Biochemist: How does a nanobody grip a surface where arginines and glutamates crowd around a few hydrophobic side chains? That is the problem on this phage head-tail joining protein from Pseudonocardiaceae.

The target: MWWVVVEEQRGGGEARTWSVTETKPAGGDREHADEVARRLAFGHRPVHPASVEERKVLRVGEGYLVIATGRTGSGHFRVTLGETVAEPA

The starting nanobody, numbered sequentially: QVQLVESGGGLVQAGDSLTLSCAASGRTSSLTVVGWFRQHPGKEREFVASIFLRGGFIYYADSVKGRFTISRDDVKNMVYLQMNSLKPEDTAVYYCAATRYAAGYNTADEFEYWGQGTQVTVSS

This is the structural model for those sequences.
Amino acid sequence: MWWVVVEEQRGGGEARTWSVTETKPAGGDREHADEVARRLAFGHRPVHPASVEERKVLRVGEGYLVIATGRTGSGHFRVTLGETVAEPA
Amino acid sequence: QVQLVESGGGLVQAGDSLTLSCAASGRTSSLTVVGWFRQHPGKEREFVASIFLRGGFIYYADSVKGRFTISRDDVKNMVYLQMNSLKPEDTAVYYCAATRYAAGYNTADEFEYWGQGTQVTVSS
């Protein structure tokens, strides 16, 4: 079972923490999961900045680092793929 | 703000082709997805096609796949819908829509900006 995960800073000021903000199931097809991840890299609305004007989308390993720039500042987020680990019974 | 204006609608016969155009103006540089939706009489808007302005993604509703082609001209800020092999079932008001953010590609609620629509009527 593949998942696509978005991690970014959430909260404001000194309360900002690096958090998982999206967890999307992507089924058993890795190629579909790659598509979902790439779509989120170009289209996800980050917490910071609140309004995105430009994105730099970087492939990092099998995922993405996205640097988002808005009118008043910049932020970044990670889009990563994860496969559910099978556990012994 | 973004303004979207559709053109190219009209009355045609079954089997004919039409090309719809969507002209985008205003603050268009932050848009990520442009799409076409249509509304049949008495029904809700339904997804037709969409194109991501970066990343190269193109999506179609199953009912139009193989007959319709979405494309764009970045220099002119234009998006087109080429509709071939038109059927009476394609009769609807066609809307251009766009958004700055998308988690998906085919849900009307995700689209922030809408044109006023253009009527396409396909007679048998």
């Amino acid at each position: 079972m593949w998942w696509v995960v978005v991690e970014e800073q959430r909260g404001g000021g000194e309360a900002r923490t690096w958090s998982v903000t999206e967890t999307k199931p992507a089924g058993g097809d890795r190629e579909h999961a790659d598509e979902v991840a790439r779509r989120l890299a170009f289209g996800h609305r980050p917490v910071h900045p609140a309004s995105v004007e430009e994105r730099k989308v970087l492939r990092v390993g099998e995922g993405y680092l996205v640097i988002a720039t808005g009118r008043t500042g910049s932020g970044h987020f990670r889009v990563t793929l994860g496969e559910t680990v099978a556990e012994p019974a | 703000q973004v303004q979207l204006v559709e053109s190219g609608g009209g009355l045609v016969q079954a089997g004919d082709s039409l090309t719809l155009s969507c002209a985008a103006s205003g603050r268009t540089s932050s848009l990520t997805v442009v799409g076409w939706f249509r509304q049949h009489p008495g029904k809700e808007r339904e997804f037709v096609a969409s194109i991501f302005l970066r990343g190269g993604f193109i999506y179609y509703a199953d009912s139009v796949k193989g007959r319709f082609t979405i494309s764009r001209d970045d220099v002119k800020n234009m998006v087109y819908l080429q509709m071939n092999s038109l059927k009476p079932e394609d009769t609807a008001v066609y809307y251009c829509a766009a958004t700055r953010y998308a988690a998906g590609y085919n849900t009307a609620d995700e689209f922030e900006y809408w044109g006023q629509g253009t009527q396409v009527t396909v007679s048998s």

Structural biologist: The site spans a helix, strands and loops, offering charges, backbone groups and nonpolar surfaces, including the arginine stems. All structures and binding effects here are computed, not measured, and may be mistaken. Each variant is compared with the best design so far, the template.

Biochemist: Take leucine in place of the binder's Phe57, in CDR2, which lies against the target's Glu35, Arg38 and Arg39.

Structural biologist: It ranks better and becomes the template. Leucine keeps both arginine contacts, so a smaller hydrophobe apparently suffices.

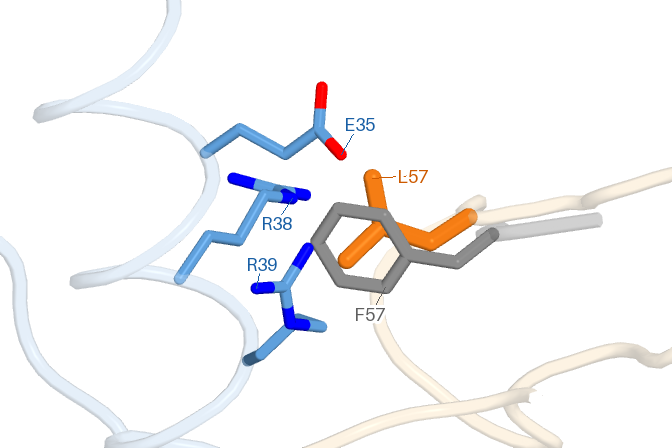
Leucine in place of Phe57 near Glu35, Arg38 and Arg39, with the old side chain gray, the new orange and target residues blue. Here and below, any dashes link polar atoms that lie close in one sampled model; some don't hold up in repeat predictions, and the text doesn't count them.

Biochemist: And alanine in place of Gly55? That CDR2 glycine grazes the target's Arg38 and Phe42.

Structural biologist: It ranks far worse, with no reliable pose. Perhaps a methyl has no room, or the loop needs backbone angles that favor glycine.

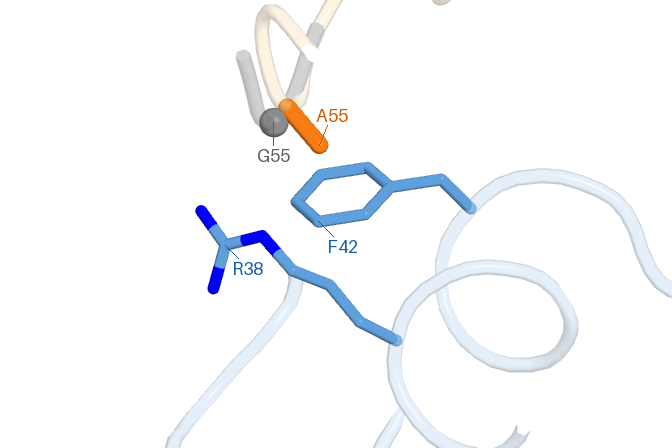
Alanine in place of Gly55, overlaid on the template pose by Arg38 and Phe42.

Biochemist: What about lysine in place of Ser29, in CDR1, with tryptophan in place of Tyr101, in CDR3? The serine brushes the target's Glu53; the tyrosine packs against Arg45 and Val52 and hydrogen-bonds to Val52's backbone.

Structural biologist: The pair is inferior by the score. Lysine still only brushes Glu53, while tryptophan keeps the packing but loses the hydrogen bond. That loss may matter, though the edits aren't separated.

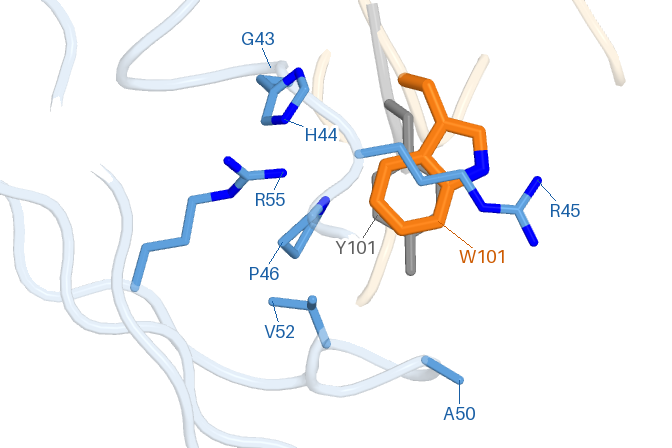
Tryptophan in place of Tyr101, with target residues including Arg45 and Val52.

Biochemist: Glutamine in place of Tyr101, on that same Arg45 and Val52 patch?

Structural biologist: That ranks far lower, and no dependable complex emerges. Glutamine can hydrogen-bond, but probably cannot replace the ring's reach and packing.

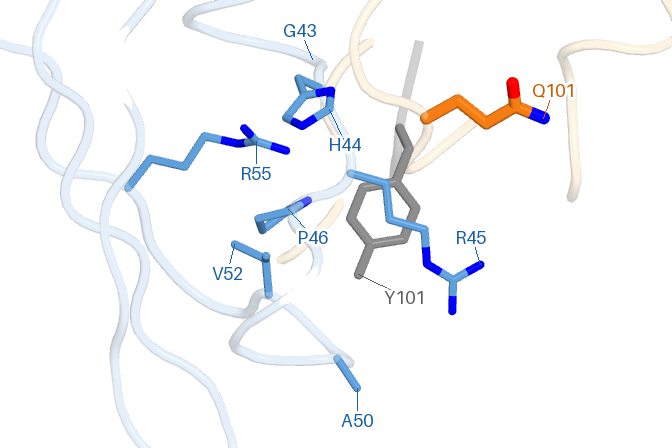
Glutamine in place of Tyr101, overlaid on the template pose near Arg45 and Val52.

Biochemist: Consider leucine in place of Ser30, in CDR1, with glutamate in place of Ala103, in CDR3. The serine skims the target's Val52 and Glu53; the alanine's backbone hydrogen-bonds to Arg39.

Structural biologist: Together they are predicted to improve binding, and both enter the template. Leu30 rests against Glu53. Glu103 keeps the backbone bond, packs against the target's Lys24 and Leu40, salt-bridges to Lys24 and hydrogen-bonds to His44, despite Glu22's like charge nearby. Either edit could contribute.

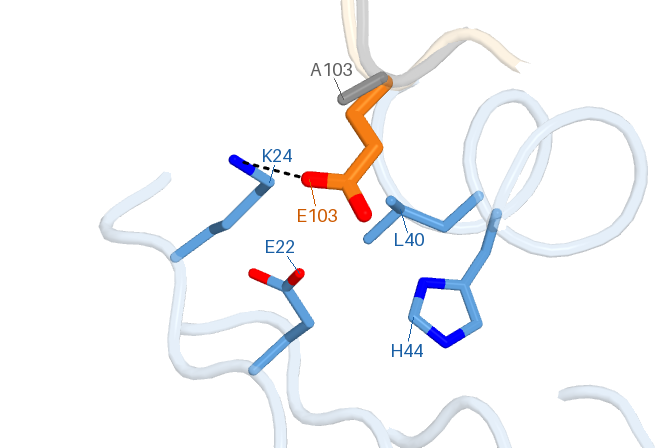
Glutamate in place of Ala103, among Glu22, Lys24, Leu40 and His44.

Biochemist: Glutamate in place of Tyr59? This CDR2 tyrosine packs against and hydrogen-bonds to the target's Glu35 and Arg39.

Structural biologist: The variant is far inferior by the score. It forms a salt bridge to Arg39, but abandons Glu35, and neighboring CDR2 contacts rearrange. One charge pair seems a poor substitute for a ring serving both residues.

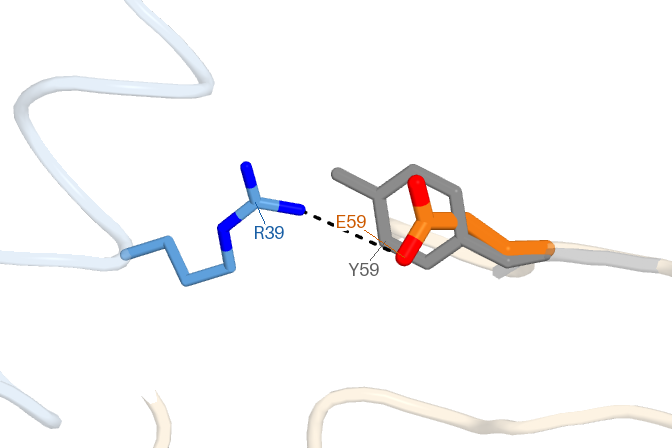
Glutamate in place of Tyr59 beside Arg39, with the old binder laid onto the new pose.

Biochemist: And arginine in place of Tyr101, the binder's contact with Arg45 and Val52?

Structural biologist: It ranks far worse, without a trustworthy pose. A positive charge beside Arg45 and the missing ring are plausible causes.

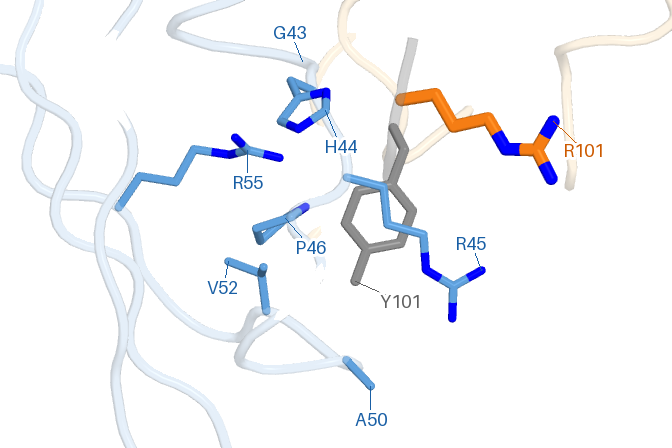
Arginine in place of Tyr101, overlaid on the template pose near Arg45 and Val52.

Biochemist: Serine in place of Gly55, whose backbone now hydrogen-bonds to the target's Arg38?

Structural biologist: This is predicted to impair binding severely, and the pose becomes uncertain. Given the alanine result, the likely trouble is having any side chain.

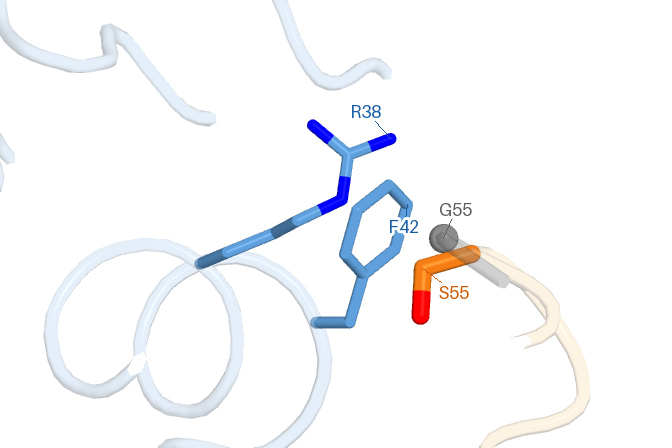
Serine in place of Gly55, overlaid on the template pose by Arg38 and Phe42.

Biochemist: Take tryptophan in place of Arg54, in CDR2, with glutamine in place of Gly104, in CDR3. The arginine lies on the target's Phe42 and hydrogen-bonds to Arg55's backbone; the glycine grazes Arg39.

Structural biologist: They rank far lower. Tryptophan keeps Phe42 but loses the backbone bond, glutamine still only grazes Arg39, and the binder's Tyr59 loses its bond to Arg39. The lost bonds may explain it, but neither edit is isolated.

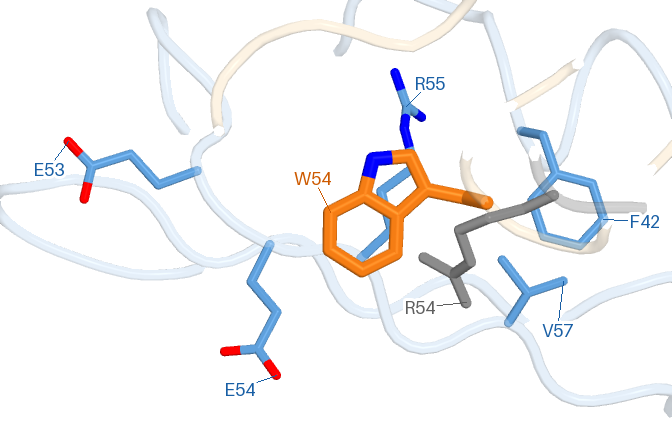
Tryptophan in place of Arg54, with target residues including Phe42 and Arg55.

Biochemist: Leucine in place of Glu103, the partner of the target's Lys24 and His44?

Structural biologist: It is far inferior by the score, with no credible pose. Alanine was tolerated earlier, so beyond losing polar bonds, leucine may put awkward nonpolar bulk among charged groups.

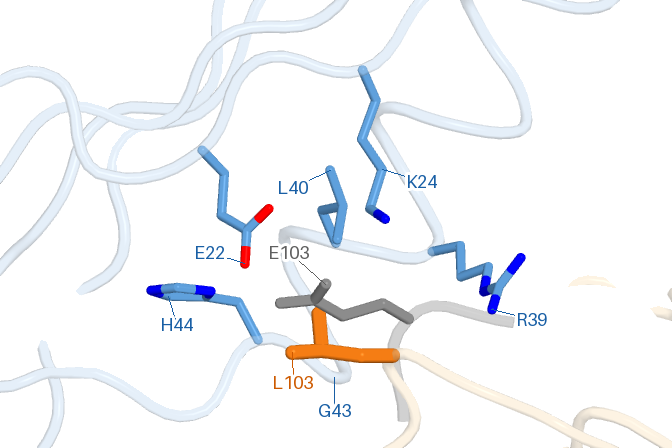
Leucine in place of Glu103, with target residues including Lys24 and His44.

Biochemist: What about tryptophan in place of the binder's Phe52, which rests on the target's Arg39 from CDR2?

Structural biologist: It ranks higher and joins the template. Trp52 covers Arg39, Phe42 and Gly43, although the binder's Leu57 lets go of Arg39. The broader ring probably covers the helix better.

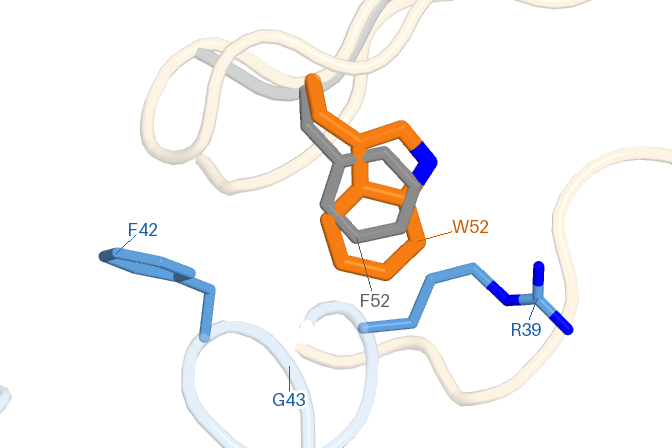
Tryptophan in place of Phe52, against Arg39, Phe42 and Gly43.

Biochemist: Serine in place of Gly55, with methionine in place of Tyr105, in CDR3? The glycine bonds to the target's Arg38; the tyrosine leans on Arg39.

Structural biologist: The combination ranks far worse and yields no reliable pose. Serine alone did that earlier, so we learn little about methionine.

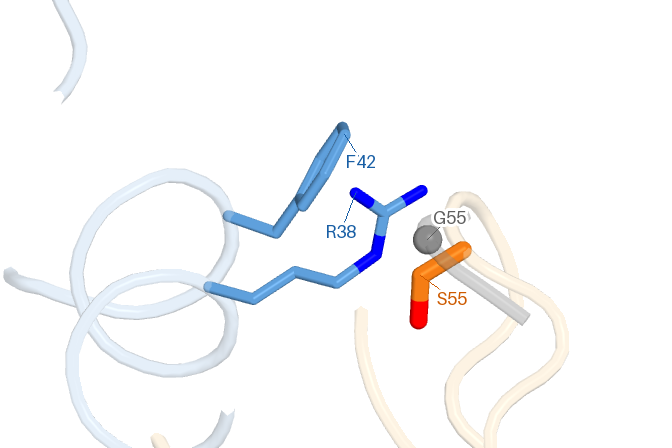
Serine in place of Gly55, overlaid on the template pose by Arg38 and Phe42.

Biochemist: Threonine in place of Gly104, at the fringe of the target's Arg39?

Structural biologist: It ranks about level, so the template stays. Threonine's contact is just as faint. Unlike position 55, this one evidently accepts a side chain.

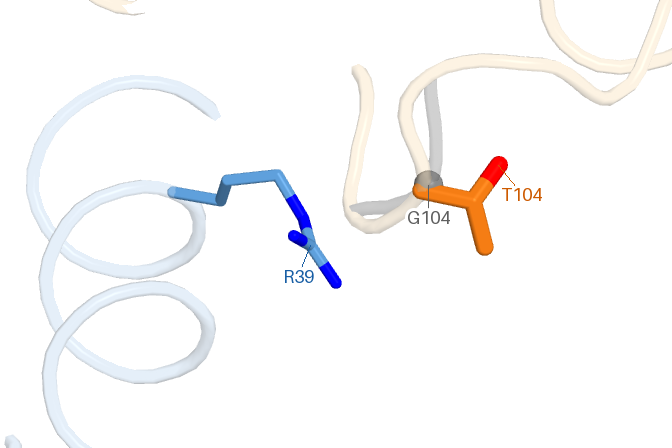
Threonine in place of Gly104, near Arg39.

Biochemist: Leucine in place of Tyr59, which bridges the target's Glu35 and Arg39?

Structural biologist: That is predicted to impair binding greatly. Leucine touches Arg39 but makes neither hydrogen bond. New contacts appear elsewhere, while the binder's Glu103 loses its bonds to Arg39 and His44. Together with the glutamate variant, this suggests that ring and hydroxyl work as a unit.

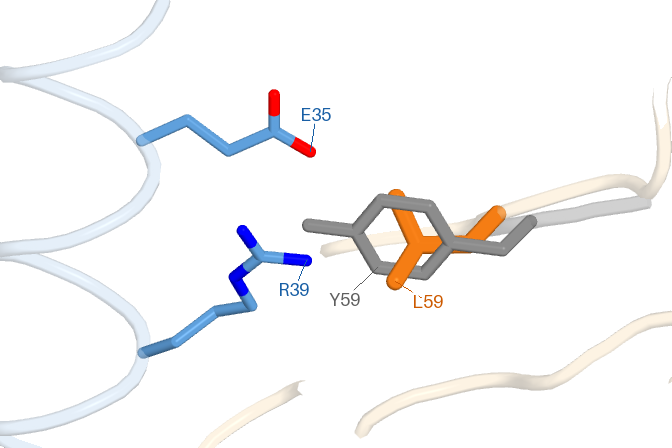
Leucine in place of Tyr59, near Glu35 and Arg39.

Biochemist: Methionine in place of Trp52, which spans the target's Arg39, Phe42 and Gly43?

Structural biologist: It ranks lower. Methionine misses Gly43, and amid other shifts the binder's Tyr59 loses Glu35. A flexible chain may brace this region less well than a broad ring.

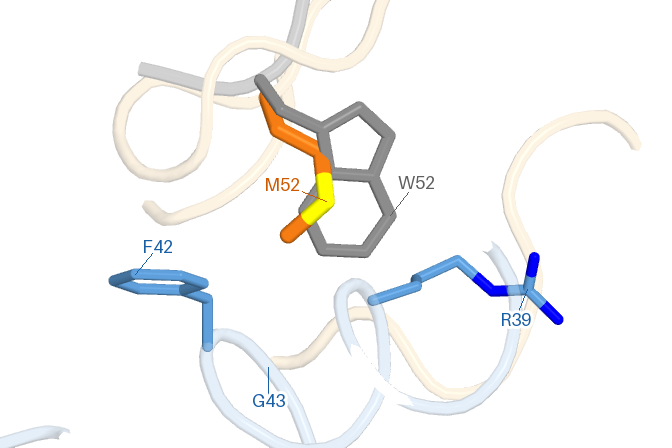
Methionine in place of Trp52, by Arg39, Phe42 and Gly43.

Biochemist: Proline in place of Ala108, a CDR3 residue with no lasting target contact?

Structural biologist: The ranking is essentially unchanged, and alanine stays. Proline makes no steady contact either, which probably explains the indifference.

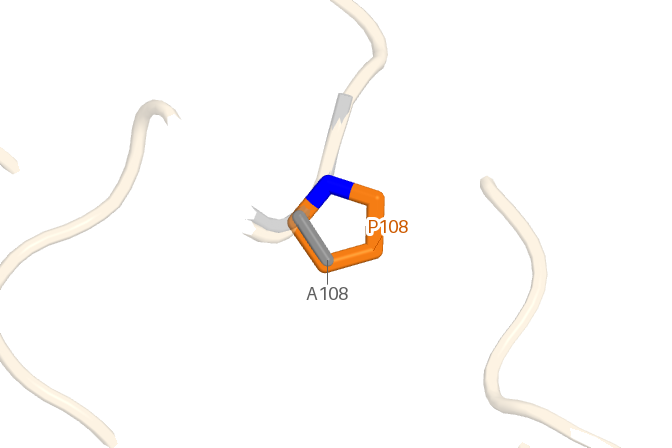
Proline in place of Ala108, with no target residue close enough to draw.

Biochemist: Which design comes out best overall?

Structural biologist: The one carrying Leu30, Trp52, Leu57 and Glu103. It ranks far better than the start, with a confidently modelled interface.

Its sequence: QVQLVESGGGLVQAGDSLTLSCAASGRTSLLTVVGWFRQHPGKEREFVASIWLRGGLIYYADSVKGRFTISRDDVKNMVYLQMNSLKPEDTAVYYCAATRYAEGYNTADEFEYWGQGTQVTVSS

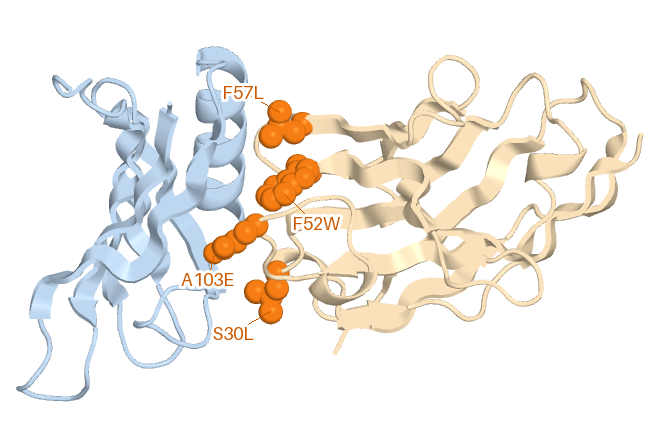
The final complex, target pale blue and binder pale orange, with side chains that differ from the start as orange spheres.

Biochemist: So what does this target want from a binder?

Structural biologist: The predictions favor close coverage of its helix from Glu35 to Gly43: a broad aromatic at binder position 52, a modest hydrophobe at 57, glycine at 55, and tyrosine at 59 bonding to both Glu35 and Arg39. In CDR3, they favor Tyr101 against the target's Arg45 and Val52, and Glu103 facing Lys24 and His44. The binder's Arg54 and Leu30 look worth keeping, though neither was changed alone, while 104 and 108 show some latitude. They argue against side chains at 55, nonpolar bulk at 103, and trading Tyr59 or Tyr101 for residues that offer only packing or only polarity.